How do you grip a surface that is part grease and part charge? This site on Excinuclease ABC subunit A, a bacterial protein, offers helices bearing alanine, leucine and isoleucine, and a loop with consecutive prolines. Among them sit arginines and aspartates, which are costly to bury without a partner.

The target sequence: MIRSFRCRDTQALFSGKPVRRFGSIARVAFRKLSLRKLAILDAAAGLNDLQIPPGNRLEPLRGDRHGQHSIRINDQFRLCFHWTEAGPEDVEIVDYH

The starting antibody Fv: VH: EVQLVESGGGLVQPGGSLRLSCAASGFTKSSFWSHWVRQAPGKGLEWVGWIFTGVGRTDYADSVKGRFTISADTSKNTAYLQMNSLRAEDTAVYYCARDDKNNAYWGQGTLVTVSS VL: DIQMTQSPSSLSASVGDRVTITCRASQDIDDQLAWYQQKPGKAPKLLIYSGSELASGVPSRFSGSGSGTDFTLTISSLQPEDFATYYCQQSLDYSYTFGQGTKVEIK

A model of the two together, with the target as the first chain:
Amino acid sequence: MIRSFRCRDTQALFSGKPVRRFGSIARVAFRKLSLRKLAILDAAAGLNDLQIPPGNRLEPLRGDRHGQHSIRINDQFRLCFHWTEAGPEDVEIVDYH
Amino acid sequence: EVQLVESGGGLVQPGGSLRLSCAASGFTKSSFWSHWVRQAPGKGLEWVGWIFTGVGRTDYADSVKGRFTISADTSKNTAYLQMNSLRAEDTAVYYCARDDKNNAYWGQGTLVTVSS
Amino acid sequence: DIQMTQSPSSLSASVGDRVTITCRASQDIDDQLAWYQQKPGKAPKLLIYSGSELASGVPSRFSGSGSGTDFTLTISSLQPEDFATYYCQQSLDYSYTFGQGTKVEIK
Repeated sequence: MIRSFRCRDTQALFSGKPVRRFGSIARVAFRKLSLRKLAILDAAAGLNDLQIPPGNRLEPLRGDRHGQHSIRINDQFRLCFHWTEAGPEDVEIVDYH
Repeated sequence: EVQLVESGGGLVQPGGSLRLSCAASGFTKSSFWSHWVRQAPGKGLEWVGWIFTGVGRTDYADSVKGRFTISADTSKNTAYLQMNSLRAEDTAVYYCARDDKNNAYWGQGTLVTVSS
Repeated sequence: DIQMTQSPSSLSASVGDRVTITCRASQDIDDQLAWYQQKPGKAPKLLIYSGSELASGVPSRFSGSGSGTDFTLTISSLQPEDFATYYCQQSLDYSYTFGQGTKVEIK
């Protein structure tokens, strides 16, 4: 379902490969949570599916990211992507703090 | 108004099968994230499994894996729990719950009694 | 599985009291914790998700705090309708385990 990644670290995480860039955030809980959000994104049949479960906070993005959407990972990170008919593209974990 | 109604509970012998339904109304027509949760008499809550109807993914508690199957019919806005090889310890009130944007909604529950 | 342990198992309180219930996870769950309220003969009701977010229609006297392994549900001024059993639930992984419950009774 996910069609592409914007960064190699996000792709490596989704593929189960070691990820060094997320060092201070490489805690087991953060990896599990990020993988869960990636799995939800991968499983979505349409953009509106991403409004659930509670806490996803699906949002259209503005400014430099106009045309993108995000869902919440936690208070510090969001998962950003372009939604297309073929599925989500340019998927990236982004620090929003 | 959002409403979930479970049905299909009853008395069944050990080794038997039962199918529960969870019909929803008041939700928008879209993929949904639904849970089954059970509560044995006088006990706490136990998560049973979930379905996400987007791509049809499911997962189950270890205590029911291989015996229970969750499915859904999005056109009927309904989720199902197929219970096979029932045991006495499966006796419980079975709730369905459905996630929404800012809440989770629950049905009234349906009692399943597994007894000789 | 991630085990969730609530404390206390039960408590007695009066209307107007501040009530605090704690929940400890056996491993770090980030903020992936929900609180539910259940009254006898009724289905559970979601109060808090993501550790501290109030579900729709839940009164502001309920609040949640914590992250990692230690979480707290607080009722700032207990009302008659708040006498119930409260459950925490982790949602970090797909096992979605509940705590054993805390019964809040009238004193």

All structures and binding effects here are computed, and only experiments could confirm them. HC and LC mark the antibody's heavy and light chains, and residues without either label belong to the target. Numbering runs sequentially along each chain.

At the outset, the heavy chain covers Ile40, Ala43, Asp49 and the prolines, while the light chain meets Leu33, Arg36 and Arg72. Each mutant is compared with the baseline, the best design so far.

What happens to binding when the antibody carries LC Tyr49 to Asn? It is predicted to deteriorate sharply. This framework tyrosine rests against Pro54 and Gly55, which the shorter asparagine hardly reaches. HC Phe52 also loses Ala43 and Ala44, and HC Asp99 loses Pro53. Aromatic rings stack well on proline, and a small amide is probably a poor substitute.

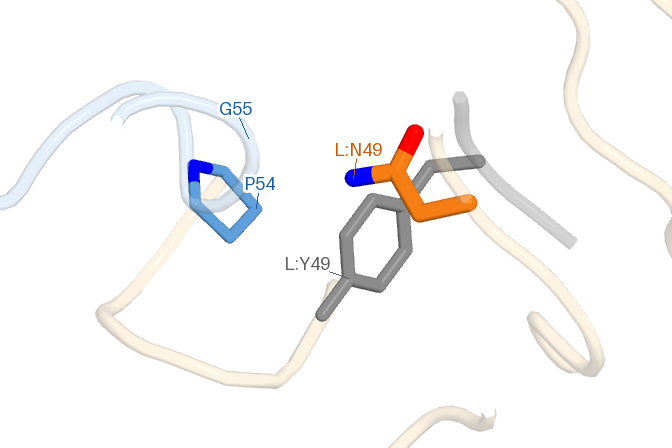
LC Tyr49 to Asn beside Pro54 and Gly55, with the old side chain gray, the new one orange and target residues blue. Dashes in these pictures mark polar contacts in a single prediction; some don't hold up in repeat predictions, and the text doesn't count them.

Is the antibody a worse binder than the baseline after HC Gly54 to Tyr and HC Asp99 to Glu? Yes, it is predicted to be far worse. The CDR-H2 glycine grazes Ala43 and Ala45, and the CDR-H3 aspartate lies against Pro53 and Pro54. The mutant cannot be placed reliably on the target, so contacts cannot tell us which replacement is responsible.

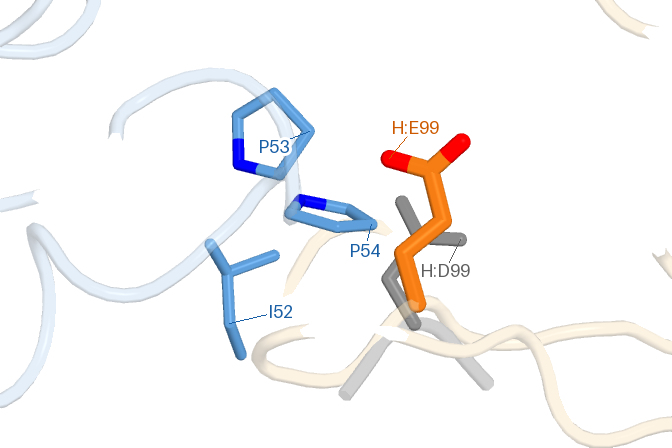
HC Asp99 to Glu, near Ile52, Pro53 and Pro54.

What consequence does HC Gly54 to Leu have? Essentially none for predicted binding, so the baseline stays. Leucine settles against Ala43, Ala44 and Asp49, but HC Phe52 gives up both alanines. One side chain seems simply to take over another's patch.

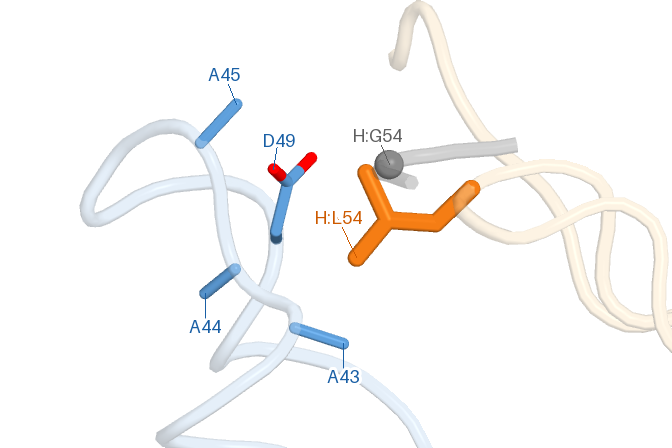
HC Gly54 to Leu, with Ala43, Ala44, Ala45 and Asp49.

Do HC Lys29 to Tyr and HC Phe52 to Tyr tighten or loosen the modelled complex? They tighten it, and both enter the baseline. In CDR-H1, a lysine with no lasting contact gives way to a ring lying against Asn48 and Ile52, and the HC Ser30 backbone gains a hydrogen bond to Asp49. In CDR-H2, HC Tyr52 keeps Ala43 but drops Ala44 and Asp49. The new CDR-H1 packing is a plausible explanation, though neither replacement is tested alone.

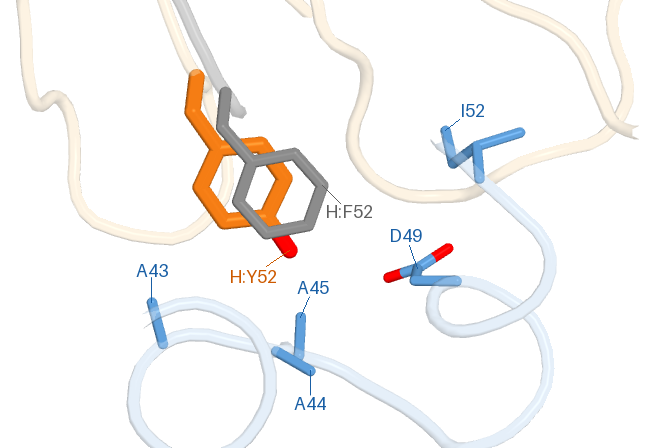
HC Phe52 to Tyr, with Ala43, Ala44, Asp49 and Ile52.

How does binding respond to LC Leu92 to Phe? It is expected to fall steeply. This CDR-L3 leucine nestles against Ala29, Lys32 and Leu33, and the mutant yields no trustworthy bound structure. A rigid ring may suit this helical surface less well, but there are no new contacts to confirm that.

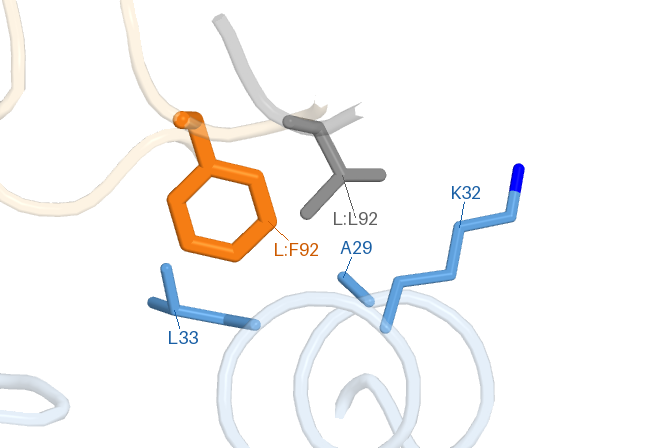
LC Leu92 to Phe, beside Ala29, Lys32 and Leu33.

Does LC Tyr49 to Trp leave a worse binder than the baseline? Yes, much worse in the prediction. Tryptophan retains Pro54 and Gly55 and even adds Arg57, so the contacts do not explain the loss. With both smaller and larger side chains faring badly, tyrosine appears to be a particular fit.

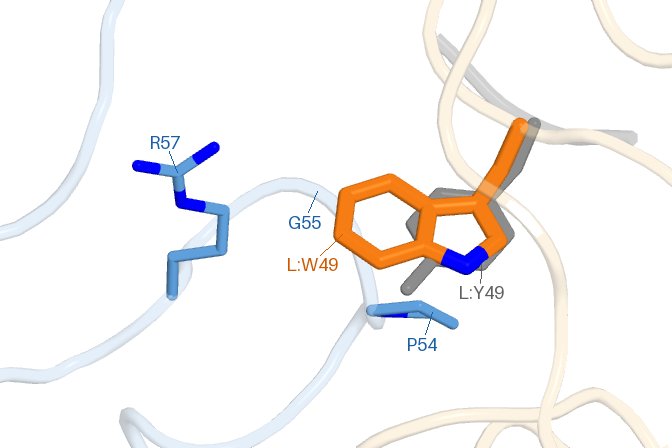
LC Tyr49 to Trp, with Pro54, Gly55 and Arg57.

What follows from HC Asp99 to Ser together with LC Asp31 to Glu? Predicted binding becomes weaker. Serine holds Pro54 but lets go of Pro53. In CDR-L1, glutamate preserves the salt bridge to Arg72 and adds contact with Asn74, yet remains near the like charge of Asp75. Reduced proline coverage may matter, although the two effects cannot be separated.

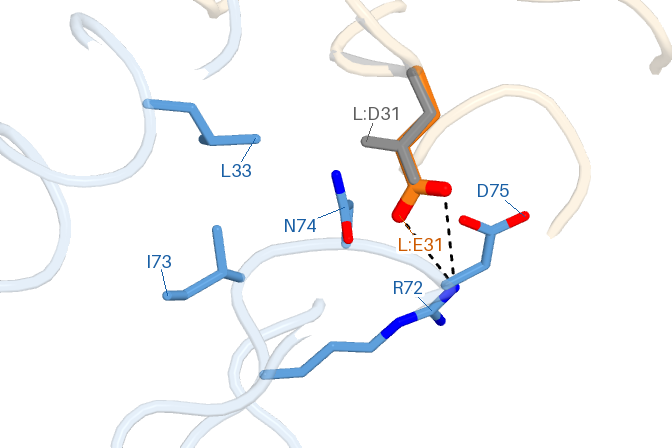
LC Asp31 to Glu, near Arg72, Asn74 and Asp75.

Is the computed complex tighter or looser with HC Tyr52 to Arg and LC Gln32 to His? It is much looser. Arginine leans on Ile40 instead of Ala43, while the CDR-L1 histidine keeps Leu33 and adds a hydrogen bond to the Ile73 backbone. Elsewhere, HC Trp33 loses Ile52 and LC Asp28 loses Ala29. Placing a charge on a nonpolar patch could be costly, but either replacement may contribute.

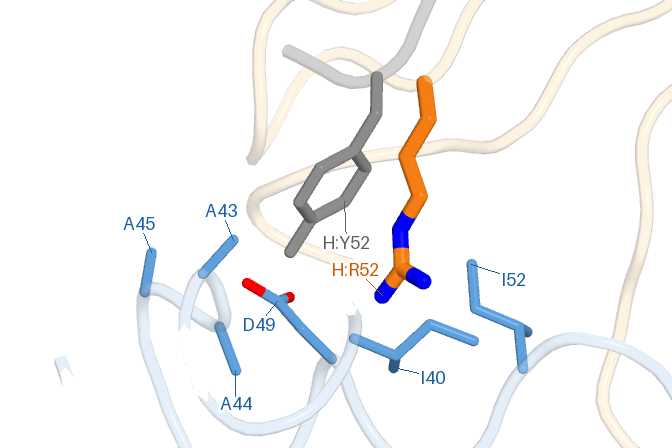
HC Tyr52 to Arg, with Ile40, Ala43 and Ile52.

What happens to binding with HC Asp100 to Gly? It is predicted to improve, and this mutant becomes the baseline. The CDR-H3 aspartate only brushes the stretch from Gln51 to Pro54, and glycine makes little contact either.

The changes appear elsewhere. HC Ser31 gains a hydrogen bond to the Ala43 backbone and packs against Asp49, while HC Ser30 loses a hydrogen bond to Asp49, HC Trp33 loses Ile52 and HC Val55 loses Ala43. Perhaps removing an unpartnered charge, or freeing the loop, lets the heavy chain settle more comfortably.

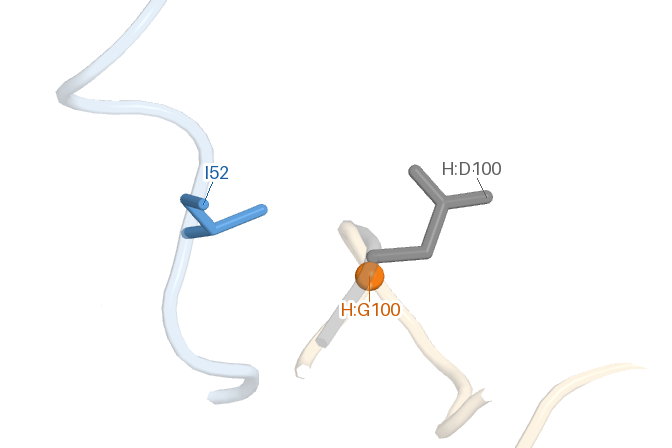
HC Asp100 to Gly, beside Ile52.

Is the antibody worse off after HC Ser30 to Ile and LC Asp30 to Gly? No, predicted binding is about the same, and neither is kept. Isoleucine preserves the backbone hydrogen bond to Asp49 and adds Ala45, while HC Ser31 picks up Ala44. Glycine surrenders the CDR-L1 aspartate's salt bridge to Arg27, hydrogen bond to Asn74 and contact with Leu33. Gains on one chain may offset losses on the other.

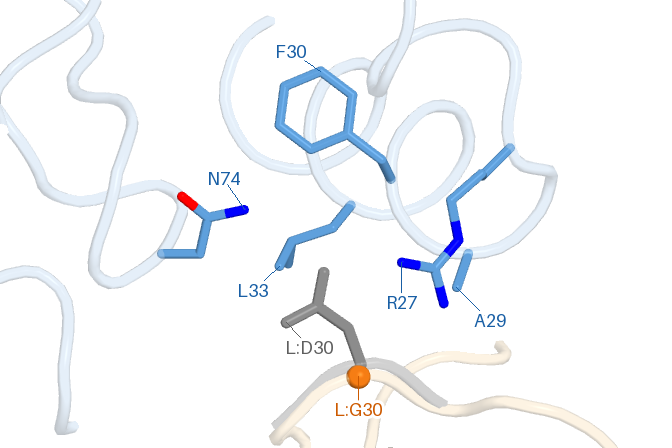
LC Asp30 to Gly, with Arg27, Ala29, Leu33 and Asn74.

What effect does LC Tyr96 to Trp have? Computed binding is essentially unchanged, and the tyrosine stays. Its packing and hydrogen bond with Arg36 vanish in the mutant, where tryptophan finds no consistent partner. Nearby in CDR-L3, however, LC Asp93 gains a salt bridge to Lys32, which may compensate.

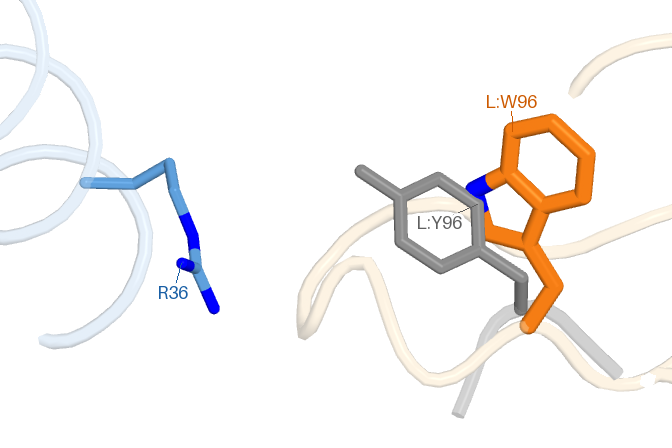
LC Tyr96 to Trp, beside Arg36.

Do LC Asp30 to Tyr and LC Gln32 to Phe tighten or loosen the modelled complex? They loosen it greatly. Both original residues touch Leu33, and the aspartate also engages Arg27 and Asn74. No dependable arrangement emerges for the mutant, so it is only a guess that two rings crowd this partly polar patch.

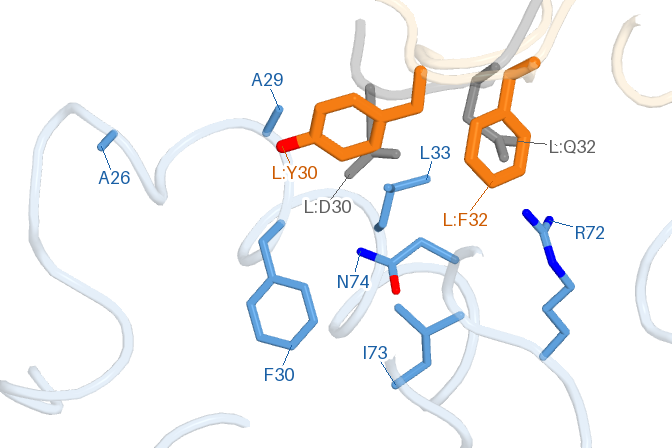
LC Asp30 to Tyr and LC Gln32 to Phe, near Leu33, Arg72 and Asn74.

How does binding fare with HC Tyr52 to Asp? It is predicted to decline. Tyrosine covers Ala43, whereas aspartate makes no sustained contact. HC Ser31 also loses its hold on Ala43 and Asp49, although HC Ser30 regains a hydrogen bond to Asp49. A short, charged side chain probably offers little to this nonpolar surface.

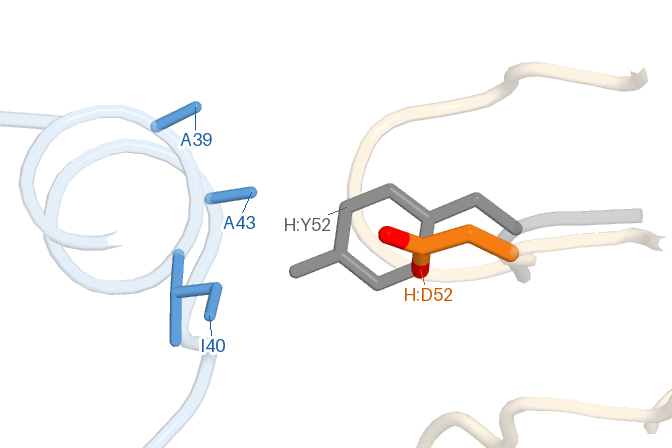
HC Tyr52 to Asp, with Ala39, Ile40 and Ala43.

Is a mutant with HC Trp33 to Tyr and LC Leu92 to Phe worse than the baseline? Yes, it is expected to bind less well. The CDR-H1 tryptophan covers Ile40, while tyrosine merely skims Arg36. Phenylalanine here keeps the leucine's partners, Ala29, Lys32 and Leu33, and HC Ser31 gains Ala44. Uncovering Ile40 may hurt, but the phenylalanine fares badly alone on an earlier baseline and could share the blame.

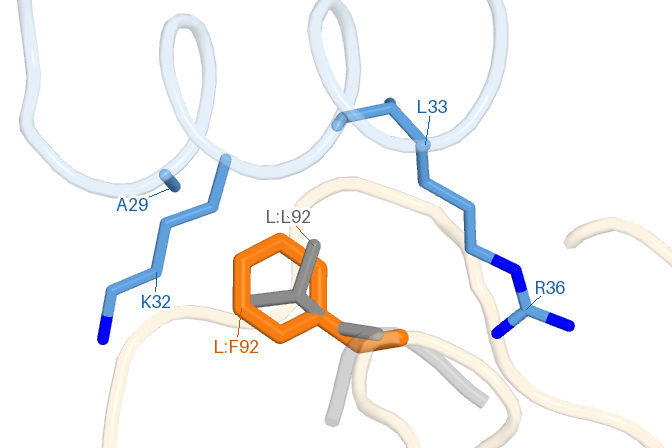
LC Leu92 to Phe, with Ala29, Lys32, Leu33 and Arg36.

What comes of pairing LC Asp30 to Tyr with LC Tyr94 to Phe? Modelled binding becomes weaker. The new tyrosine lies against Ala29, Phe30 and Leu33 but forfeits the polar links to Arg27 and Asn74, and LC Asp28 loses its own Arg27 salt bridge. The CDR-L3 phenylalanine keeps Arg36 and adds Ala39. Even with heavy-chain gains at Ile40, Ala44 and Asp49, the extra packing seems not to repay the lost polar bonds.

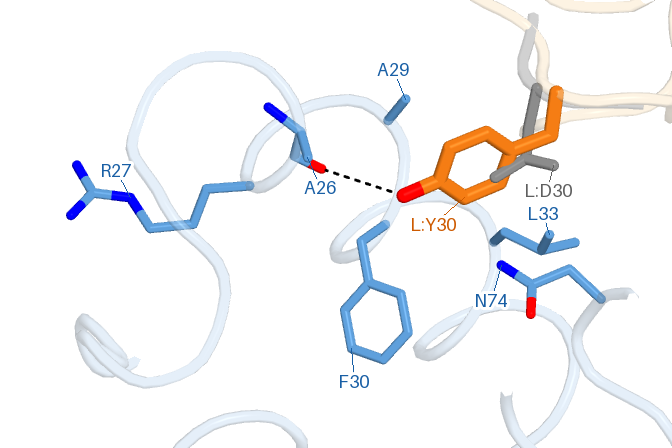
LC Asp30 to Tyr, near Arg27, Phe30, Leu33 and Asn74.

Does the computed complex tighten or loosen with HC Tyr29 to Leu and HC Lys101 to Phe? It loosens severely. The tyrosine sits against Asn48 and Ile52, and the CDR-H3 lysine against Gln51. Both replacements remove polar groups near target amides, but the mutant's placement is too uncertain to establish a cause.

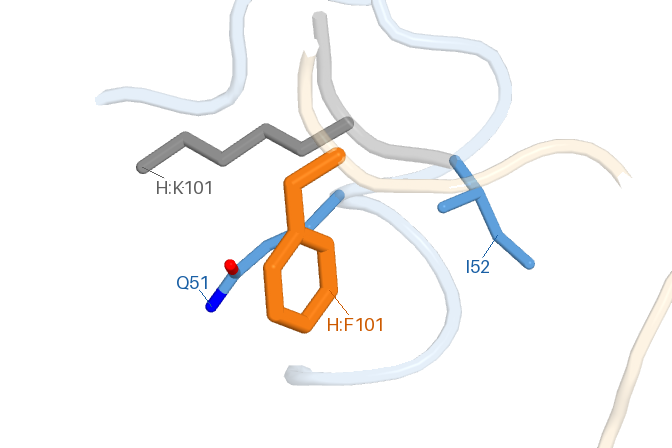
HC Lys101 to Phe, beside Gln51 and Ile52.

The best design overall carries HC Lys29 to Tyr, HC Phe52 to Tyr and HC Asp100 to Gly, and is predicted to bind far better than the starting antibody.

Its sequence: VH: EVQLVESGGGLVQPGGSLRLSCAASGFTYSSFWSHWVRQAPGKGLEWVGWIYTGVGRTDYADSVKGRFTISADTSKNTAYLQMNSLRAEDTAVYYCARDGKNNAYWGQGTLVTVSS VL: DIQMTQSPSSLSASVGDRVTITCRASQDIDDQLAWYQQKPGKAPKLLIYSGSELASGVPSRFSGSGSGTDFTLTISSLQPEDFATYYCQQSLDYSYTFGQGTKVEIK

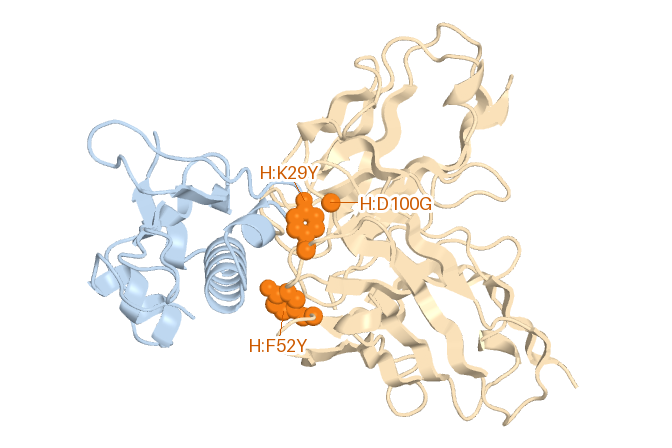
The final complex, with the target pale blue, the antibody pale orange and side chains that differ from the start as orange spheres.

On the heavy chain, the predictions favor aromatic cover for the target's nonpolar patches: HC Tyr29 against Asn48 and Ile52, HC Trp33 on Ile40 and HC Tyr52 on Ala43. HC Ser30 and HC Ser31 supply backbone hydrogen bonds to Asp49. At the proline loop, they favor LC Tyr49 and HC Asp99, with glycine rather than aspartate at HC position 100.

On the rest of the light chain, the favored design sets LC Leu92 and LC Gln32 against Leu33, and LC Tyr94 and the more replaceable LC Tyr96 against Arg36. Acidic side chains meet other arginines: LC Asp28 and LC Asp30 at Arg27, and LC Asp31 at Arg72.

The predictions argue against charge at HC position 52, asparagine or tryptophan at LC position 49 and phenylalanine at LC position 92. They also discourage rings in place of the polar CDR-L1 residues, though that evidence comes only from paired replacements. On this surface, added bulk that displaces an existing contact brings no predicted gain.